Substitutions in a nanobody against endoribonuclease YbeY

The target is endoribonuclease YbeY from Candidatus Woykebacteria: MFKVNCIIEPHYPVATKFLRSSVHKILDLLKMKSNTEVSVSIIGDRKMKLLNTQFASTTETTDVLSFSQIETMPASNFVDSVSSKYLYIGDIAISYPQAIKNAIKDEDLVDTAIQKLLVHGLLHLLGYDHQTPSDEMYMKKLHNNIMKELMVEEGV

The starting nanobody, numbered sequentially along its chain, is: QVQLVESGGGSVQPGGSLRLSCVVSGYTLSVFGVGWFRQVPGKGLEWVSGIILVLGRTYYADSVKGRFTISQDNAKNTVYLQMNSLKPEDTAMYYCAAARPTPSGRVTIAYWGKGTQVTVSS

Modelled complex:
């Protein structure tokens, strides 16, 4: 069973069940192992600006950020893997105001806009990078295929 | 330029509780997260717990889940580790450490405190 940890800022009308089921379907479509763990946060532009400033040296907000757990310290080489049941792949933060802006621009429901951002964030966490034009084209194709499957399963 | 000062260590009997504090000063806007690590003499460092400050997201090693709670007080620039149901195996020097983003978008531990001793014994 996938483990999906959700935090939603209290002002945003996003159901935890919707986020969890969307991530479960995306990970399943990507053939991830059942012991995969990921965290998703729905936040506002104030917190997103702070995060984006820390990563990109800009004061602008963005719609989604993905970041892995801390891995590059010598102390972090001590792995508590013997006692851990789950492989933690990282965090996704989504700005709800930016998801609304995307939904208006694309003429989508807000829930669909959130799902698009979830797919994008998960693909980045899993290493589907935009390193070459062919990587970018493959990632777009995979993103579109996943979105097609999500829209077919609309009644959970 | 970031400095970390731990406090709250001491001696306690098995089953007891302690609360560690990590006061973060200096250029605190660069601090993405704070973690707690511990070390038994002659052994390597073990990651214990972490928090992403902006998100409030918390993380725990399996060995301390359910017993330890990490939290923050932004007004005091302080991160806490509440340690309950302490065991002799929890005896160690405890360090807080601050993580910062790099220009490449990764996160790394950049600053360490000097540590505070926790001893759990009868």
């Amino acid at each position: 069973m996938f483990k999906v940890n959700c935090i939603i800022e209290p002002h945003y009308p996003v159901a935890t069940k919707f986020l969890r089921s969307s991530v479960h379907k995306i990970l399943d479509l990507l053939k991830m192992k059942s012991n995969t763990e990921v965290s998703v946060s729905i936040i506002g532009d104030r917190k997103m600006k702070l995060l984006n400033t820390q990563f990109a040296s800009t004061t602008e907000t963005t719609d989604v950020l993905s970041f892995s757990q801390i891995e590059t310290m010598p102390a972090s080489n001590f792995v508590d893997s013997v006692s851990s049941k789950y492989l933690y792949i990282g965090d996704i933060a989504i700005s709800y105001p930016q998801a609304i802006k995307n939904a208006i621009k694309d003429e989508d429901l807000v829930d669909t806009a959130i799902q698009k951002l979830l797919v994008h964030g998960l693909l980045h966490l899993l290493g589907y990078d935009h390193q070459t034009p062919s990587d970018e084209m493959y990632m777009k194709k995979l993103h579109n295929n996943i979105m097609k499957e999500l829209m077919v399963e609309e009644g959970v | 330029q970031v400095q970390l000062v731990e406090s709250g260590g001491g001696s306690v009997q098995p089953g007891g509780s302690l609360r560690l504090s990590c006061v973060v000063s200096g250029y605190t806007l660069s601090v993405f997260g704070v973690g707690w690590f511990r070390q038994v003499p002659g052994k390597g460092l073990e990651w214990v717990s972490g928090i992403i400050l902006v998100l409030g997201r918390t993380y725990y090693a399996d060995s301390v889940k359910g017993r330890f709670t990490i939290s923050q007080d932004n007004a005091k620039n302080t991160v806490y580790l509440q340690m309950n149901s302490l065991k002799p195996e929890d005896t160690a020097m405890y360090y807080c450490a601050a993580a910062r983003p790099t220009p490449s978008g990764r996160v790394t531990i950049a600053y360490w405190g000097k540590g505070t001793q926790v001893t759990v014994s009868s």

Every structure and binding change here comes from a computer model's assessment of each variant's interface, and none is measured.

1. Q: The starting design is the first baseline, and the model cannot place it reliably on the target, so its contacts are unknown. How is predicted binding affected by Phe32Tyr in the binder's CDR1 loop together with Ile52Ser in CDR2? A: Negatively. Both substitutions add a hydroxyl, but the variant is also unplaced, so no contact explains the decline. The baseline stays.

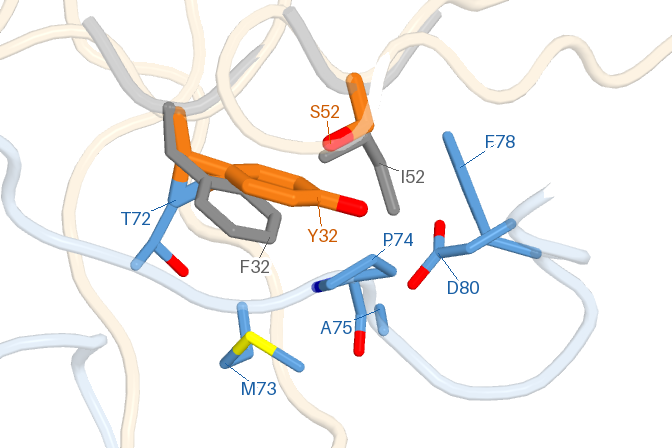
Phe32Tyr and Ile52Ser near target Met73, Pro74 and Phe78, with the old binder laid onto the new pose, old side chains gray, new ones orange and target residues blue. In every panel, a dashed line is a polar contact in that particular model; the text counts only contacts that most of the models share.

2. Q: With Phe32Val alone, at the same CDR1 position, is the binder predicted to become less sticky toward the target? A: Yes, less sticky, so the baseline stands. Valine keeps the hydrophobic character but gives up the ring. Size may matter here, although the pose remains too uncertain to tell.

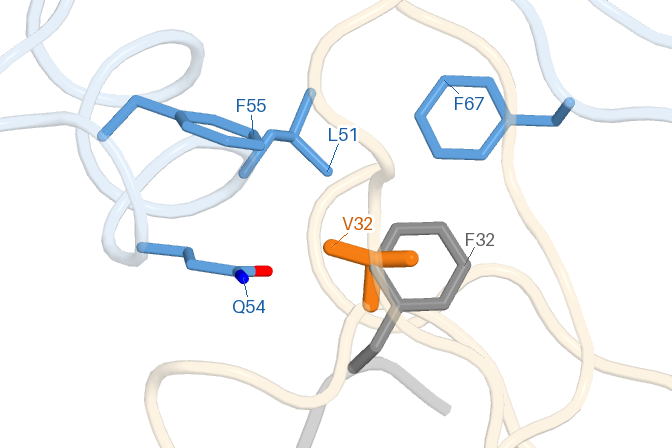
Phe32Val with target Leu51, Gln54, Phe55 and Phe67.

3. Q: Ser30Gly in CDR1 comes with Val54Leu in CDR2, and neither old residue has known contacts. What is the call: keep, cut, or indifferent? A: Cut; predicted binding worsens. Glycine loosens a backbone and leucine adds bulk, but with no dependable pose, neither can be singled out.

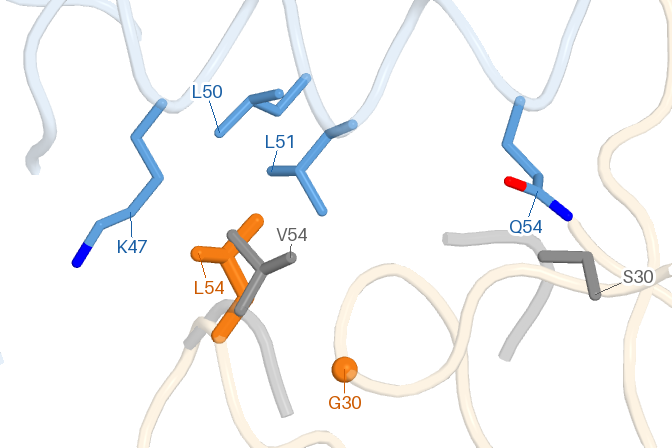
Ser30Gly and Val54Leu with target Lys47, Leu50, Leu51 and Gln54.

4. Q: Phe32Ser trades the CDR1 ring for a small polar group. Would dropping it mean missing a better binder? A: No, drop it; modelled binding declines. The binder still finds no settled position. As with valine, losing a broad hydrophobic surface is a possible cause.

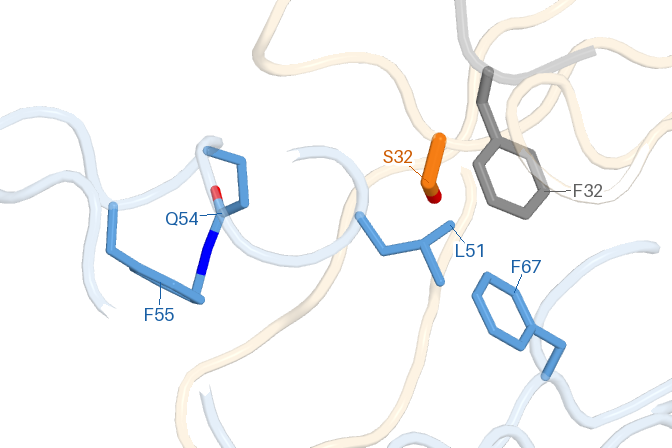
Phe32Ser with target Leu51, Gln54, Phe55 and Phe67.

5. Q: How is predicted binding affected by Tyr59Arg, which replaces a CDR2 ring of unknown contacts with a positive charge? A: Negatively, and the baseline is unchanged. The docking stays uncertain, leaving no structural explanation.

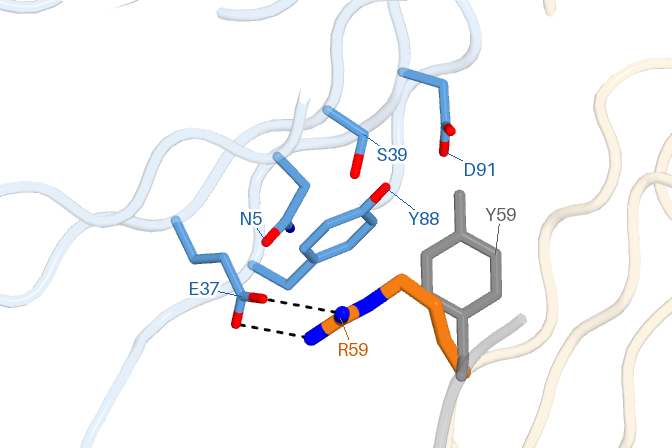
Tyr59Arg with target Glu37, Ser39, Tyr88 and Asp91.

6. Q: Arg57Leu removes a charge from CDR2 of the still unplaced binder. Is it expected to become less sticky? A: Yes, less sticky, and the substitution is discarded. No reliable pose emerges, so making this position hydrophobic with leucine is not enough to anchor the starting design.

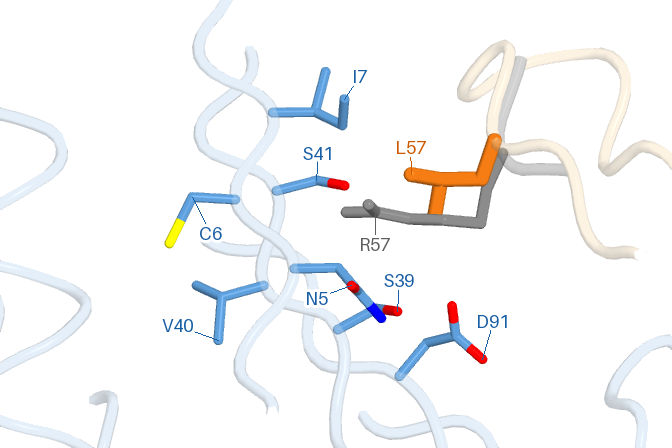
Arg57Leu with target Asn5, Ile7, Ser39 and Asp91.

7. Q: Leu55Ile moves the branch of a CDR2 side chain next to the backbone, again with no contacts to go on. Keep, cut, or indifferent? A: Cut; computed binding worsens. Shape may matter even at equal size, but the variant has no trustworthy pose to show how.

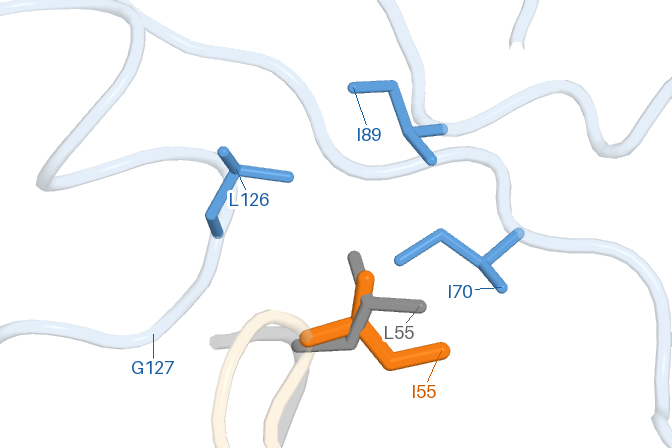
Leu55Ile near target Ile70, Ile89 and Leu126, with the old binder laid onto the new pose.

8. Q: Leu29Thr in CDR1 is paired with Pro101Ala in CDR3, neither having established contacts. Would dropping the pair mean missing a better binder? A: Yes, keep it; it is predicted to bind far better and becomes the baseline. The binder now takes a definite pose. Its Thr29 makes a backbone hydrogen bond with target Gln54, and its Ala101 rests against target Gln54 and Phe55, both in a helix. Removing proline may let CDR3 fit that helix, or the smaller threonine may let CDR1 settle. The credit belongs to the pair.

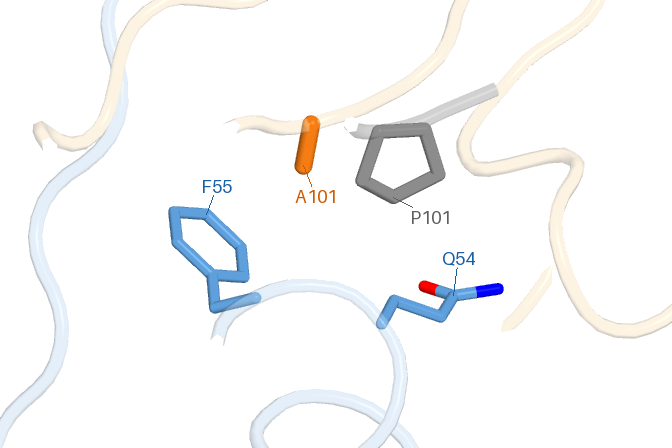
Pro101Ala with target Gln54 and Phe55.

9. Q: In CDR2, binder Leu55 lies against target Ile43, Leu51 and Phe67. Binder Arg57 touches target Ile7 and Ser39, hydrogen bonds to Ser41 and the Val40 backbone, and forms a salt bridge with Asp91. How is predicted binding affected by Leu55Gly with Arg57Val? A: Very negatively, so the baseline holds. The pose is no longer reliable. Glycine cannot cover the hydrophobic patch and valine has little reach toward the target's strands, so either could be responsible.

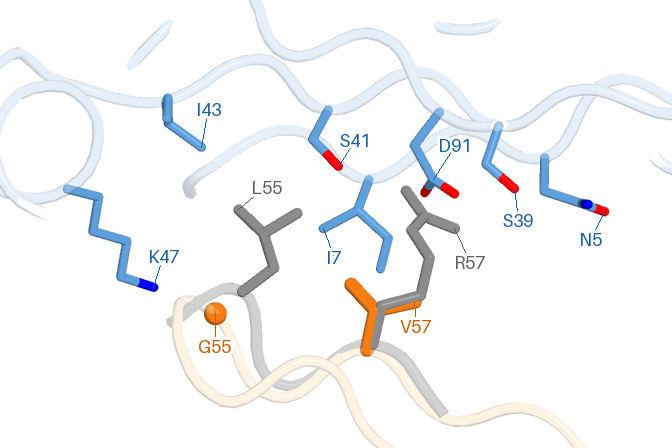
Leu55Gly and Arg57Val, laid onto the baseline pose, with target Ile7, Ser39, Ile43 and Asp91.

10. Q: Binder Phe32 contacts target Leu51, Gln54, Phe55 and Phe67, while binder Val54 meets target Lys47, Leu50 and Leu51. With Phe32Ile and Val54Glu, is the binder predicted to become less sticky? A: Yes, much less sticky, and both are discarded. The model loses its confidence in the placement. Isoleucine probably fills less of the aromatic patch, and glutamate would put a charge against leucines, despite the nearby lysine. Their shares are unknown.

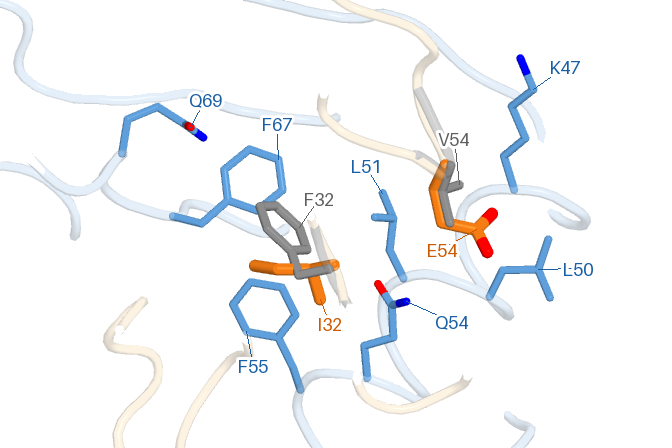
Phe32Ile and Val54Glu, laid onto the baseline pose, with target Lys47, Leu50, Leu51, Phe55 and Phe67.

11. Q: Binder Tyr59 leans on target Tyr88 and hydrogen bonds to it and to Asp91. Binder Arg106, in CDR3, only grazes target Ser68. Tyr59Asp with Arg106Gly: keep, cut, or indifferent? A: Cut; predicted binding worsens sharply and the pose becomes uncertain. Aspartate may be repelled by target Asp91 while offering little surface to Tyr88. Glycine could also make CDR3 too flexible.

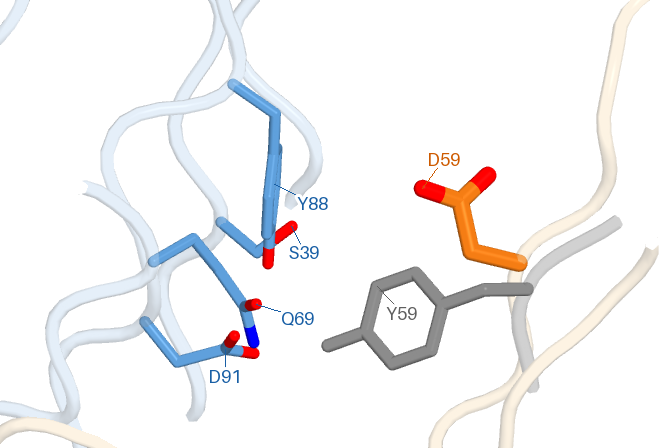
Tyr59Asp with target Ser39, Gln69, Tyr88 and Asp91.

12. Q: Arg57Met replaces the binder residue that touches target Ile7 and Ser39, hydrogen bonds to Val40 and Ser41, and pairs with the charge of Asp91. Would dropping it mean missing a better binder? A: Yes, keep it; modelled binding improves, making this the baseline. Met57 gives up the polar bonds and lies across target Asn5, Cys6, Ile7 and Ser39. Binder Ile52 shifts from target Phe67 to Asp91, binder Ala101 reaches Phe67, and binder Tyr59 gains a hydrogen bond to Ser39. Binder Val31 loses its backbone bond with target Gln54, and binder Phe32 leaves Leu51. A long, flexible, neutral chain may cover these strands without the cost of stripping water from a charge. Leucine did not help here, but it is branched and was tried in the unplaced starting design.

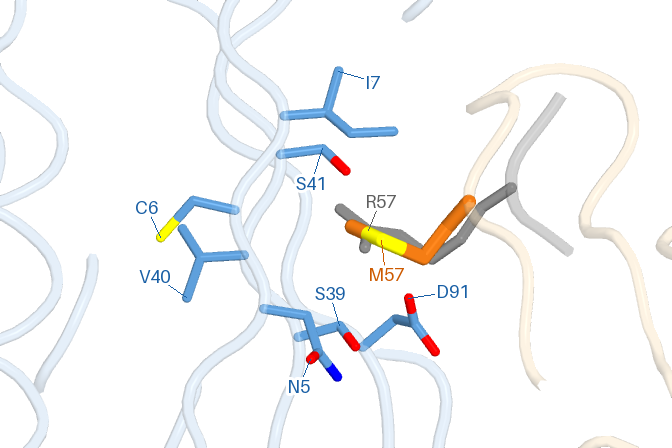
Arg57Met with target Asn5, Cys6, Ile7, Ser39 and Asp91.

13. Q: Binder Tyr59 now hydrogen bonds to target Ser39, Tyr88 and Asp91, and rests on Val79 and Tyr88. How is predicted binding affected by Tyr59Leu? A: Positively, and the variant becomes the baseline. Leu59 keeps only the packing against target Tyr88, and binder Ile52 loses touch with target Phe78. The contacts alone do not explain the gain. Perhaps a compact, neutral side chain fits more easily, which would also agree with the declines in the variants carrying arginine or aspartate here.

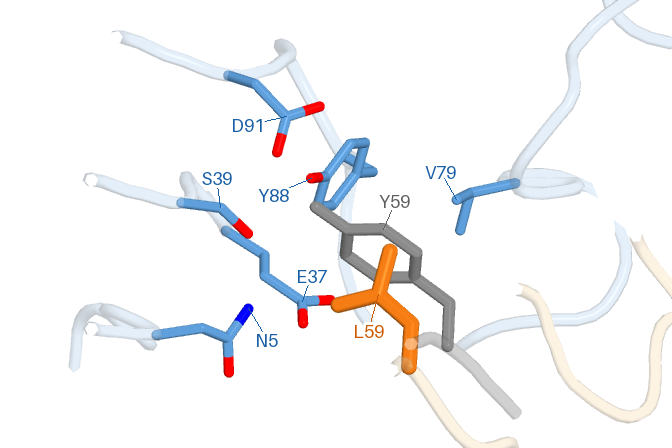
Tyr59Leu with target Ser39, Val79, Tyr88 and Asp91.

14. Q: Binder Gly35, in CDR1, brushes target Phe78. Binder Ile109, in CDR3, pairs its backbone with that of target Ser76 and sits against Ser76, Asn77 and Phe78. With Gly35Tyr and Ile109Val, is the binder expected to become less sticky? A: Yes, far less sticky, so the baseline remains. No dependable pose survives. Tyrosine may crowd the space that target Phe78 occupies, valine may cover it less well, or both.

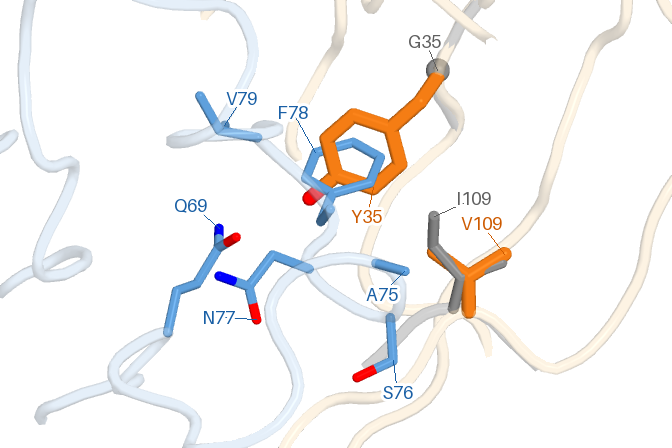
Gly35Tyr and Ile109Val, laid onto the baseline pose, with target Ser76, Asn77 and Phe78.

15. Q: Ile109Leu alone alters the binder residue lying along target Ser76, Asn77 and Phe78. Keep, cut, or indifferent? A: Cut; predicted binding worsens greatly, and the placement becomes unreliable. The two side chains are equal in size, which points to shape. Isoleucine's branch near the backbone favors an extended chain and may support the pairing with target Ser76. Valine shares that branch but is shorter, so reach may matter too.

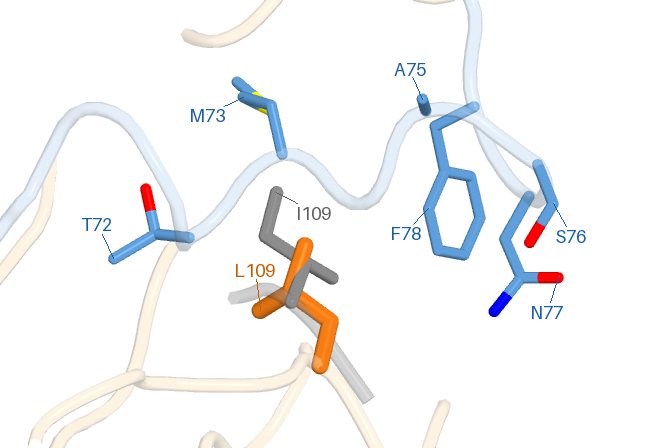
Ile109Leu with target Ala75, Ser76, Asn77 and Phe78.

16. Q: Binder Thr29 now only skims target Gln54 and Phe55, while binder Phe32 nestles against target Phe55 and Phe67. Would dropping Thr29Ile with Phe32Asn mean missing a better binder? A: No, drop it; computed binding declines steeply, leaving no convincing pose. Asparagine is probably a poor partner for the target's rings, consistent with every other variant that replaces Phe32. Isoleucine also returns position 29 to a leucine-like character, so the cause is not isolated.

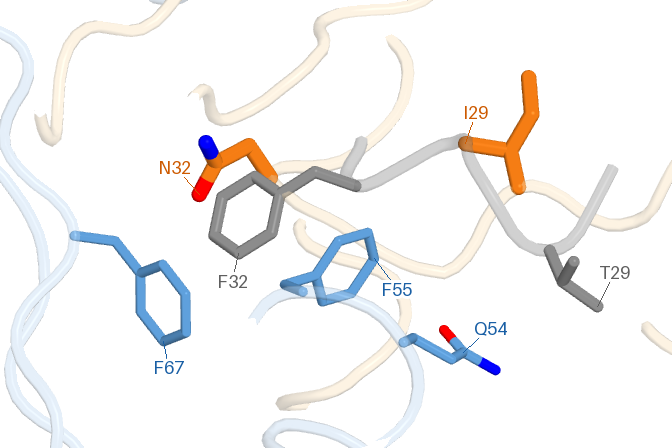
Thr29Ile and Phe32Asn, laid onto the baseline pose, with target Gln54, Phe55 and Phe67.

17. Q: Binder Met57 covers target Asn5, Cys6, Ile7 and Ser39, and binder Leu59 touches target Tyr88. How is predicted binding affected by Met57Phe with Leu59Tyr? A: Negatively, and the baseline stays. Phe57 keeps methionine's partners and adds target Val40 and Ser41, while Tyr59 recovers its earlier hydrogen bonds and its contact with Val79. Binder Ala61 and Asp62 reach target Ser83, and binder Ile52 moves from Asp91 to Phe78, but binder Leu55 loses Ser41 and Ile43. The rings may displace CDR2 despite the added contacts. Restoring tyrosine also undoes an earlier gain, so phenylalanine's own effect is unclear.

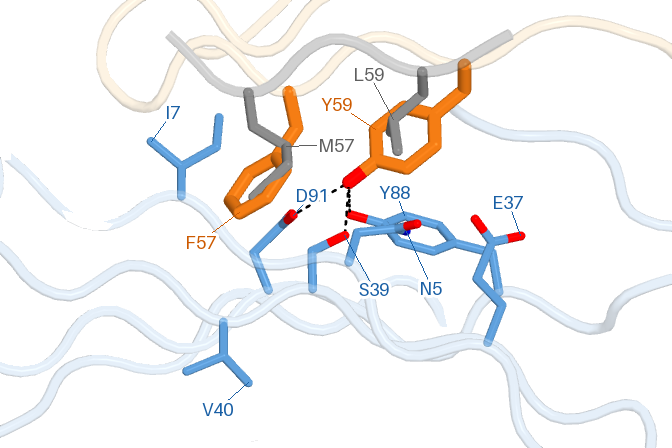
Met57Phe and Leu59Tyr with target Asn5, Ile7, Ser39, Tyr88 and Asp91.

The best design is variant 13, carrying Leu29Thr, Arg57Met, Tyr59Leu and Pro101Ala. It is predicted to bind far better than the start, with a moderately confident interface: QVQLVESGGGSVQPGGSLRLSCVVSGYTTSVFGVGWFRQVPGKGLEWVSGIILVLGMTLYADSVKGRFTISQDNAKNTVYLQMNSLKPEDTAMYYCAAARATPSGRVTIAYWGKGTQVTVSS

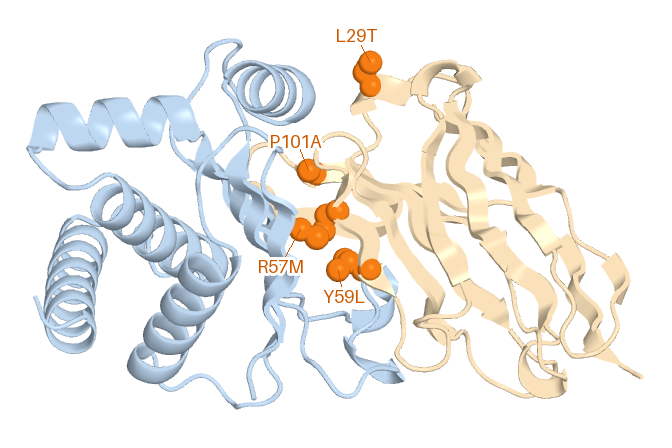
The final complex, with the target pale blue, the binder pale orange and the side chains that differ from the start as orange spheres.

The predictions favor largely hydrophobic coverage of this target. Its Phe55 and Phe67 are met by an aromatic ring at binder position 32 and a small alanine at 101, which arrives together with Thr29. Binder Val54 and Leu55 supply aliphatic surface around target Leu50, Leu51 and Ile43. On the target's strands, flexible methionine at binder position 57 is favored over arginine, and nearby leucine at 59 over tyrosine, even at the cost of hydrogen bonds and a salt bridge.

In CDR3, the predictions favor isoleucine at 109, against target Ser76 to Phe78. Other modelled contacts are not tested individually. Binder Gly105 and Val107 pair backbones with target Ser68, binder Arg106 forms a salt bridge with Glu71, binder Ala99 touches Phe78, and framework Trp47 holds target Phe78 to Asp80. Binder Lys65 sits near the like charge of target Lys3, a possible weak point.

The predictions argue against replacing binder Phe32 or Ile109 and against charge at 59. On the weaker evidence of paired substitutions, they also disfavor charge at 54, glycine at 55 or 106, and bulk at 35. Additional contacts alone do not ensure better predicted binding.